# Mutating a nanobody against a putative Bacteroidota endonuclease

Target, a putative endonuclease from Bacteroidota: MKLFYVYIVECSDKSYYTGFTSNLDKRIVEHNVGTHDNAYTLKRRPVILKWTEQFTDLNPAIAVEKQIKGWSHKKKRHL

Starting nanobody, numbered sequentially along its chain: QVQLQESGGGLVQPGGSLRLSCAASGLTSRPIQMSWYRQAPGKERELVATTYGKGGVAQYADSVKGRFTISRDNAKNTVSLQMNSLKPEDTAVYYCNLPVILGSRLRDYWGQGTQVTVSS

Computed backbone of the complex, before any changes:
């Protein structure tokens, strides 16, 4: 069974980044090593996982990611 | 039930060393990250060090780089912080932190803290 993760990381400048992955452990390592060319998080390490939700279906996960990406910093902090 | 227990704090002279340890019990899966934070009186809690994955990747606060080393023992579910060349400004309560995915959600766990005091 394949799992999907929507997640929020806190960056070194206290901003938030919202992402989606099927391998959360690997993705968080990639953010902090800098091997994935994500310009936002690359310059703002350490990146700390602060929230995630796990899904068994892709479509609900995508919908939640899109919803959260539209949230303000204040709303994300309440998660 | 996940529980964290810190140990290794104490009083040390400037230039001295301490090794903090955090033992985790009740884990059902490997934490994605394991971190040490510290909080001095009247200040906000700050990230000191964190390690990711199986322990090969670490990040440090600028104020401790080159002096502190985080490591983990995955078999014992233990994270340690080796603190060398200690300075008075390192005086704080040090907290172990790890998030765990339980069910479909992330749960954030903290130890009760261990005091480190650096004074002449």

All structures and effects described here were predicted by computation, and none was measured in an experiment.

## Round 1: I32F+Y52W

With I32F+Y52W, predicted binding went down sharply. The binder's I32, in CDR1, had rested against target L24, D25, I28 and L49, while Y52, in CDR2, had touched I28 and hydrogen-bonded to N32 and the V47 backbone. The variant could not be placed reliably on the target. The larger rings may have crowded this surface, but neither could be blamed separately. The starting design remained the parent, the sequence receiving the next mutations.

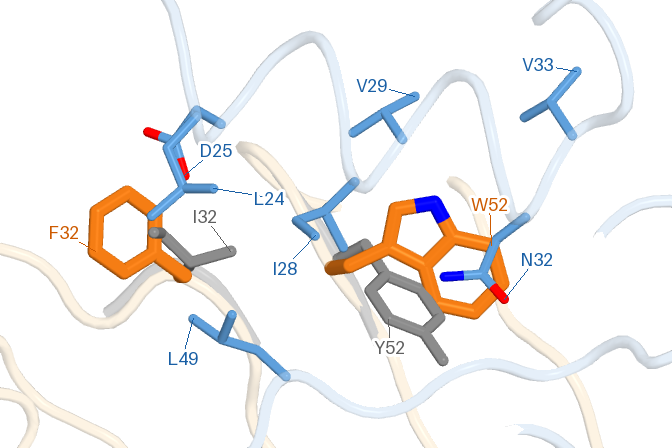
I32F+Y52W near target L24, I28, N32 and L49, with old side chains gray, new ones orange and target residues blue. Throughout, dashed lines are the polar contacts of just the one model drawn; the description keeps to bonds found in a majority of the models.

## Round 2: Y52W+S104A

The Y52W+S104A variant was predicted to be less able to bind. Tryptophan lay against target V29 and N32 but lost the tyrosine's hydrogen bonds and its contact with I28. In CDR3, alanine preserved the backbone hydrogen bond between binder position 104 and target Q54. Tryptophan was therefore the likelier cause, although it was not tested alone. Both mutations were dropped.

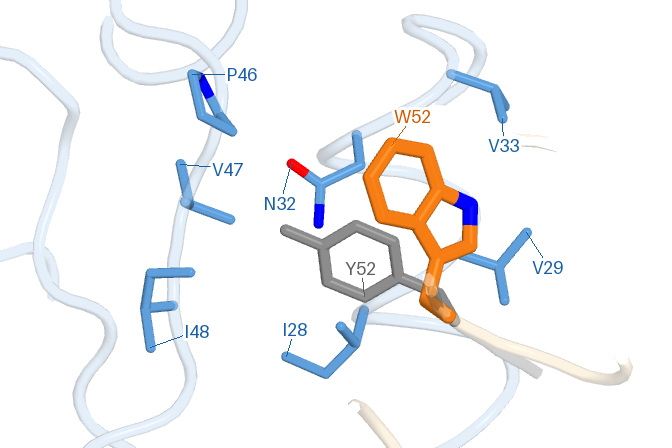
Y52W beside target I28, V29, N32 and V47.

## Round 3: I32L+G103L

For this binder, I32L+G103L hindered modelled binding. L32 still reached target L24 and D25 but no longer met I28 or L49. In CDR3, G103 had only grazed target Q54, and leucine found no lasting partner. Poorer nonpolar contact or the loss of glycine's flexibility could have been responsible. The parent was kept.

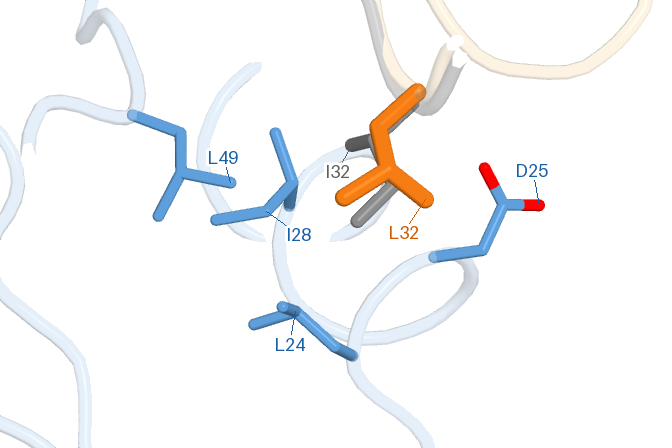
I32L with target L24, D25, I28 and L49.

## Round 4: V57F

Predicted binding fell with V57F. The CDR2 valine had touched target V33, and phenylalanine reached V29 as well. Other contacts shifted, however: among the losses were the hydrogen bond from binder Y52 to target N32 and the contact of binder I32 with target D25. The ring may have gained its surface by displacing its neighbors, and it was not retained.

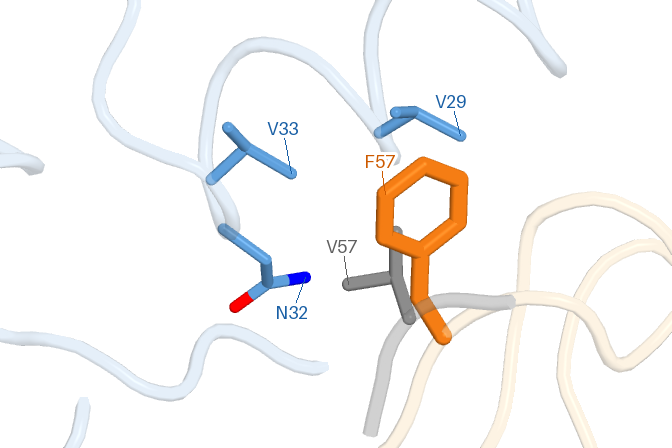
V57F against target V29, N32 and V33.

## Round 5: S35T+S104R

The S35T+S104R variant was expected to be better able to bind. Threonine, like serine at this CDR1 position, merely brushed target I48. R104 kept the backbone pairing with target Q54, added another hydrogen bond to that backbone and formed a salt bridge with E53. A positive side chain beside an acidic residue offered a plausible explanation, though the mutations came together. Binder Y52 lost its hydrogen bonds, but the variant still became the parent.

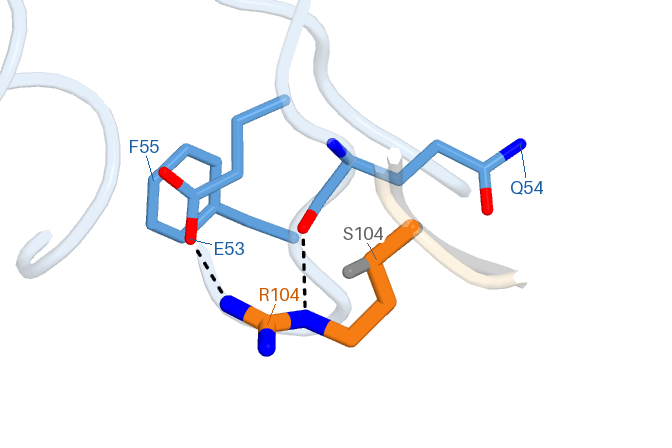
S104R alongside target E53, Q54 and F55.

## Round 6: T35V

In the prediction, T35V hindered binding. Replacing the threonine hydroxyl with a methyl group gave firmer contact with target I48, and binder Y52 regained its hydrogen bond to target N32 while leaving V29. These contacts did not explain the decline. The hydroxyl may have mattered within the nanobody itself, and T35 stayed.

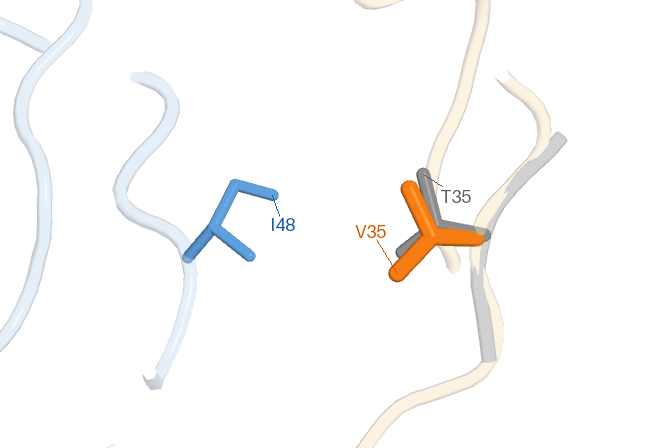
T35V next to target I48.

## Round 7: R30Y+Q33M

With R30Y+Q33M, computed binding dropped steeply. In the parent's CDR1, R30 formed a salt bridge with target D25, and Q33 lay on I48 while hydrogen-bonding to the backbone of V47 and L49. Tyrosine lacks the charge and methionine lacks the amide. No dependable complex emerged, and the pair was discarded.

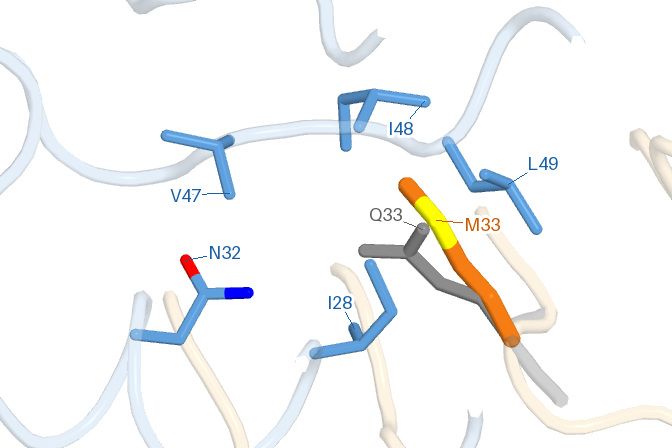
Q33M laid onto the parent's pose, near target V47, I48 and L49.

## Round 8: Q33F+G103M

The Q33F+G103M variant was predicted to be far less able to bind. Its position on the target was uncertain. A phenyl ring could not have reproduced the glutamine's hydrogen bonds to the target backbone, and methionine added bulk where glycine had skimmed target Q54. Either might have been harmful, so the parent stood.

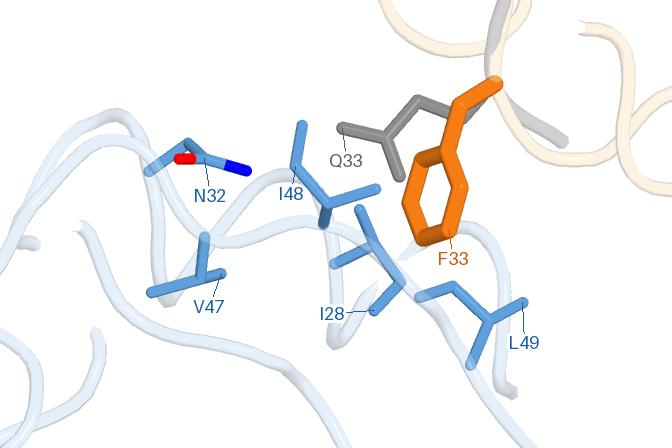
Q33F superimposed on the parent's pose, with target I28, V47, I48 and L49.

## Round 9: R30Y+Q33T

For this binder, R30Y+Q33T greatly hindered predicted binding. Again no reliable arrangement was found. Threonine is polar but was probably too short to reach the target backbone as glutamine had, and the salt bridge to target D25 was also forfeited. The pair was rejected. Every replacement of binder Q33 had fared badly, although always alongside another mutation.

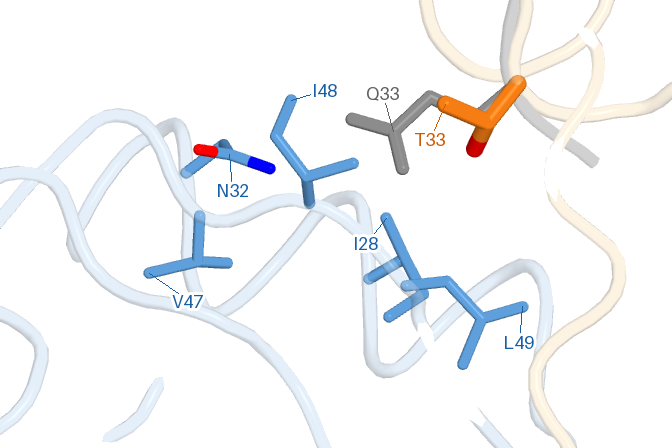
Q33T placed on the parent's pose, near target N32, V47, I48 and L49.

## Round 10: Y52T

Modelled binding went up with Y52T. The parent's tyrosine had leaned on target I28, V29 and N32 without hydrogen-bonding. Threonine kept the contacts with I28 and V29 and made a hydrogen bond to N32, while binder V57 returned to target V33. A compact polar side chain seemed to suit this face of the helix better than an aromatic ring. The variant became the parent.

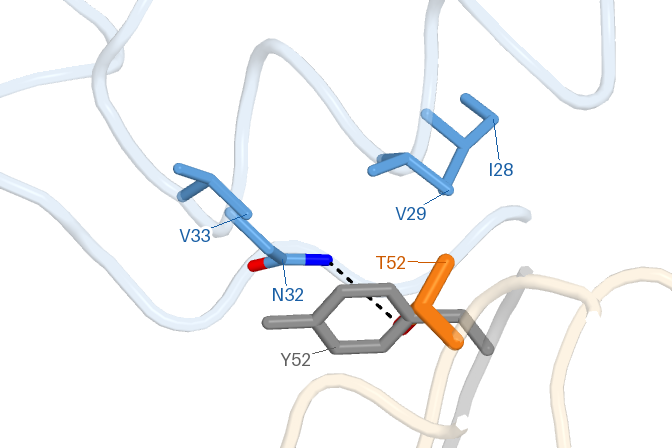
Y52T facing target I28, V29, N32 and V33.

## Round 11: T52Y+R104S

The T52Y+R104S variant was expected to be much less able to bind. Tyrosine lost the contact with target I28 and the hydrogen bond to N32. Serine retained the backbone pairing with target Q54 but not the arginine's close fit against it. These reversions left only S35T, suggesting that it could not sustain the earlier gains alone. The parent was unchanged.

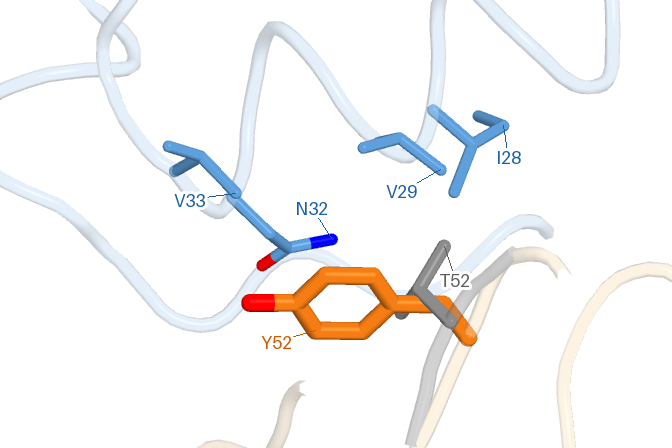
T52Y with target I28, V29, N32 and V33.

## Round 12: I32L+L106W

In the model, I32L+L106W severely hindered binding. L32 kept the isoleucine's partners and added target L49. In CDR3, W106 covered target L49, K50, W51 and T52, as leucine had. However, binder R104 lost its backbone bond to target Q54, and R105 lost close contact with E53, apart from their salt bridge. The bulky indole may have pushed the loop off this strand, though its effect was not isolated. Neither mutation was kept.

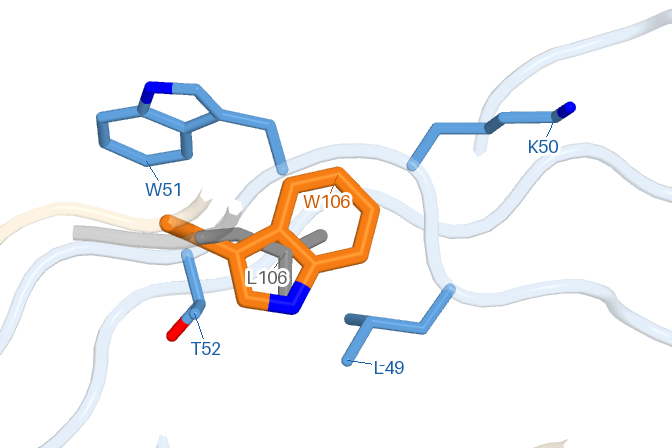
L106W over target L49, K50, W51 and T52.

## Round 13: D108E

With D108E, predicted binding stayed about the same. The CDR3 aspartate had made no persistent contact, whereas the longer glutamate reached target K50 to form a salt bridge. Binder L106 meanwhile lost contact with target W51, which may have offset the gain. The parent kept D108.

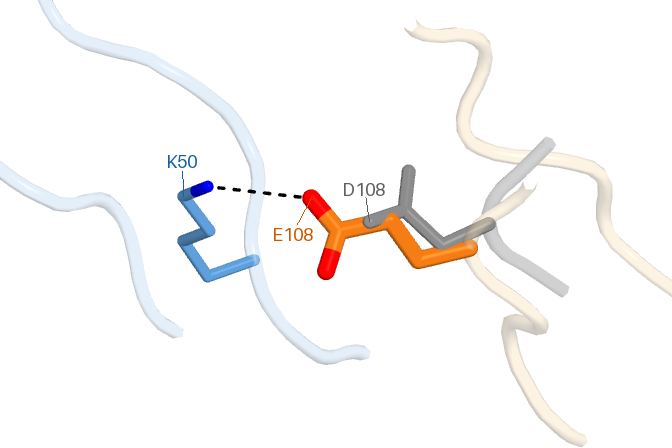
D108E and target K50.

## Round 14: K54E

The K54E variant was predicted to be about as able to bind as the parent. The CDR2 lysine had no regular partner. Glutamate touched target D25, bringing like charges together, while binder I32 gained target L49 and binder T52 lost target I28. Any repulsion was apparently small or compensated, and the mutation was not adopted.

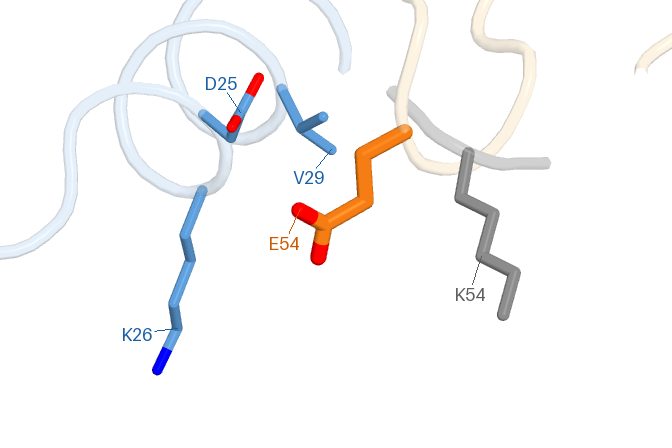
K54E near target D25, K26 and V29.

## Round 15: P99A+D108E

For this binder, P99A+D108E helped predicted binding. E108 again paired with target K50. In CDR3, P99 had just grazed target L49, and alanine made no steady contact. Because D108E alone had been neutral, P99A appeared to make the difference, at least in combination. The contacts did not show why, but removing proline may have let the loop settle more comfortably. This variant became the parent.

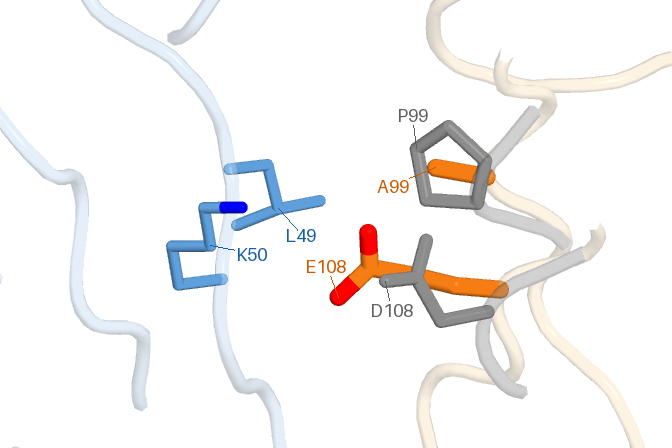
P99A+D108E near target L49 and K50.

## Round 16: R104H

Computed binding went down with R104H. Histidine kept the backbone pairing and contact with target Q54, but its other hydrogen bond went to the Q54 side chain instead of the backbone. Binder R105 also fitted less closely against target E53. Arginine's length and dependable positive charge probably suited this acidic neighborhood better, and it was retained.

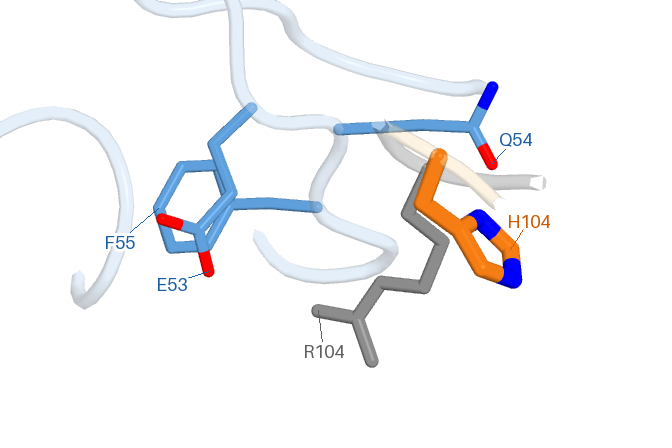
R104H beside target E53, Q54 and F55.

## Round 17: G103I+L106W

The G103I+L106W variant was expected to be far less able to bind. Leucine had lain along target L49, K50 and W51, with glycine at the fringe of Q54. Once both were enlarged, no trustworthy complex was obtained. Crowding of CDR3 was plausible but could not be assigned to either position. The parent remained.

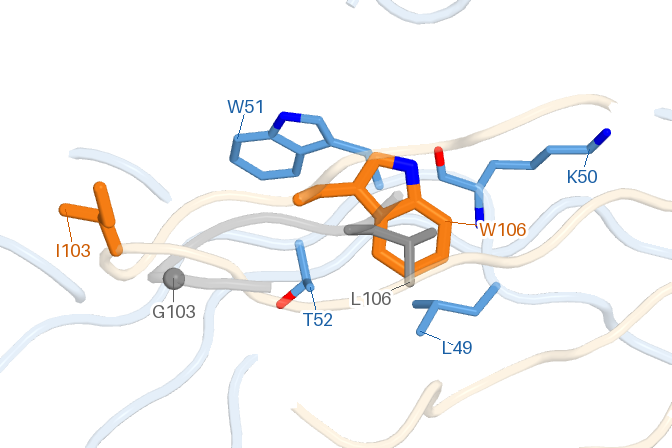
G103I+L106W with target L49, K50, W51 and T52.

## Round 18: Q59H+L106I

In the prediction, Q59H+L106I strongly hindered binding. In CDR2, histidine reproduced the glutamine's hydrogen bond to the target N32 backbone and its contacts with N32 and P46. I106 kept target L49 and W51 but lost K50, and binder R105 loosened against target E53. Branching nearer the backbone may have fitted the strand poorly, although the contacts hardly explained so large a fall. Both mutations were dropped.

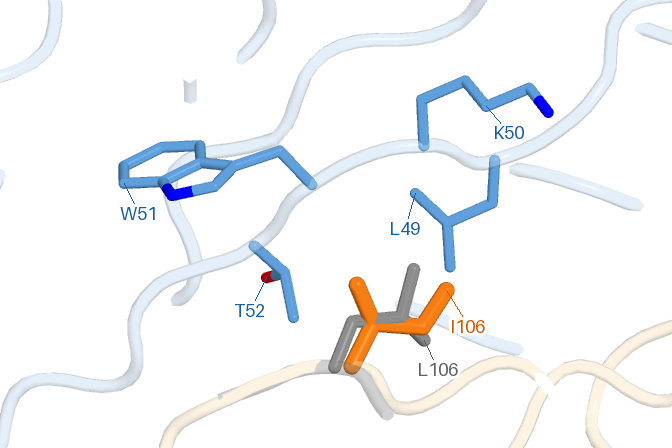
L106I along target L49, K50, W51 and T52.

## Round 19: K54R+R104N

With K54R+R104N, predicted binding fell sharply. Binder K54 had been marginally in touch with target D25, and arginine made no stable contact. N104 lost its hold on target Q54, and the salt bridges from binder R30 to target D25 and from binder R105 to target E53 disappeared. The short, neutral asparagine was the likelier cause, though not tested alone. The parent was kept.

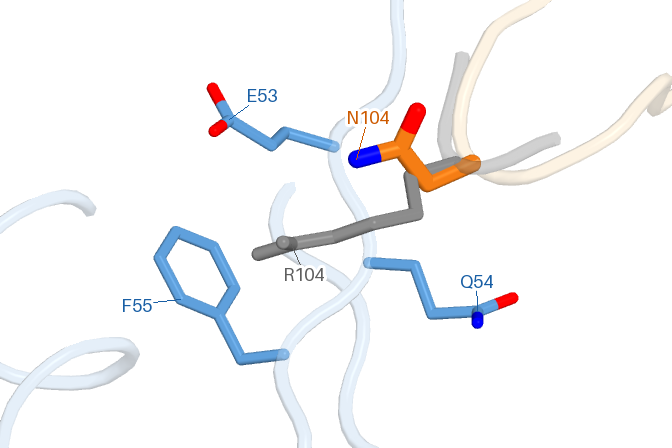
R104N near target E53, Q54 and F55.

## The final design: S35T+Y52T+P99A+S104R+D108E

The best design came from round 15. It had a confidently modelled interface and was predicted to bind far better than the starting nanobody.

Final sequence: QVQLQESGGGLVQPGGSLRLSCAASGLTSRPIQMTWYRQAPGKERELVATTTGKGGVAQYADSVKGRFTISRDNAKNTVSLQMNSLKPEDTAVYYCNLAVILGRRLREYWGQGTQVTVSS

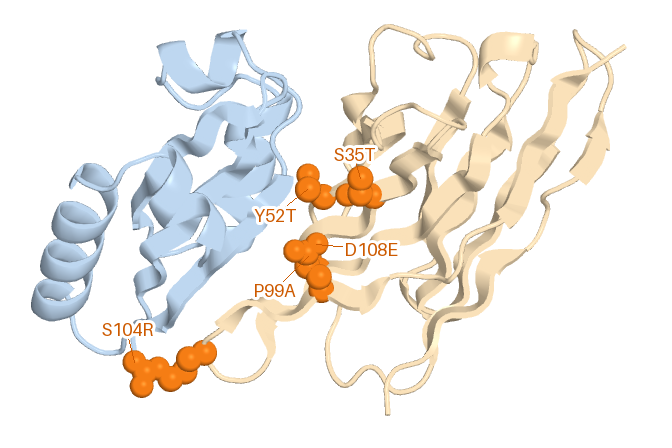
The whole final complex, with the target pale blue, the binder pale orange and side chains that differ from the start as orange spheres.

## What the target wants from a binder

Along the target's helix, the predictions favored modest side chains: binder I32 against L24, D25 and nearby L49, T52 against I28, and V57 against V29 and V33. Binder Q59 hydrogen-bonded to the target N32 backbone. Around target I48, they favored the amide of binder Q33 for bonding to the V47 and L49 backbone, supported by binder L47 and T50, with threonine preferred to valine at binder position 35.

Along the target strand from L49 to Q54, the favored CDR3 had leucine at 106, a long positive arginine at 104 held by backbone hydrogen bonds, and alanine at 99 together with E108. Complementary charges joined binder R30 to target D25, R105 to E53 and E108 to K50, although that last bridge brought no predicted gain alone.

The predictions argued against aromatic rings at binder positions 52 and 57 and a shorter side chain at 104. On the weaker evidence of paired mutations, they also disfavored replacing binder R30, I32, Q33, G103 or L106. Extra contact was worth little in these models when it came at the expense of the surrounding hydrogen bonds and fit.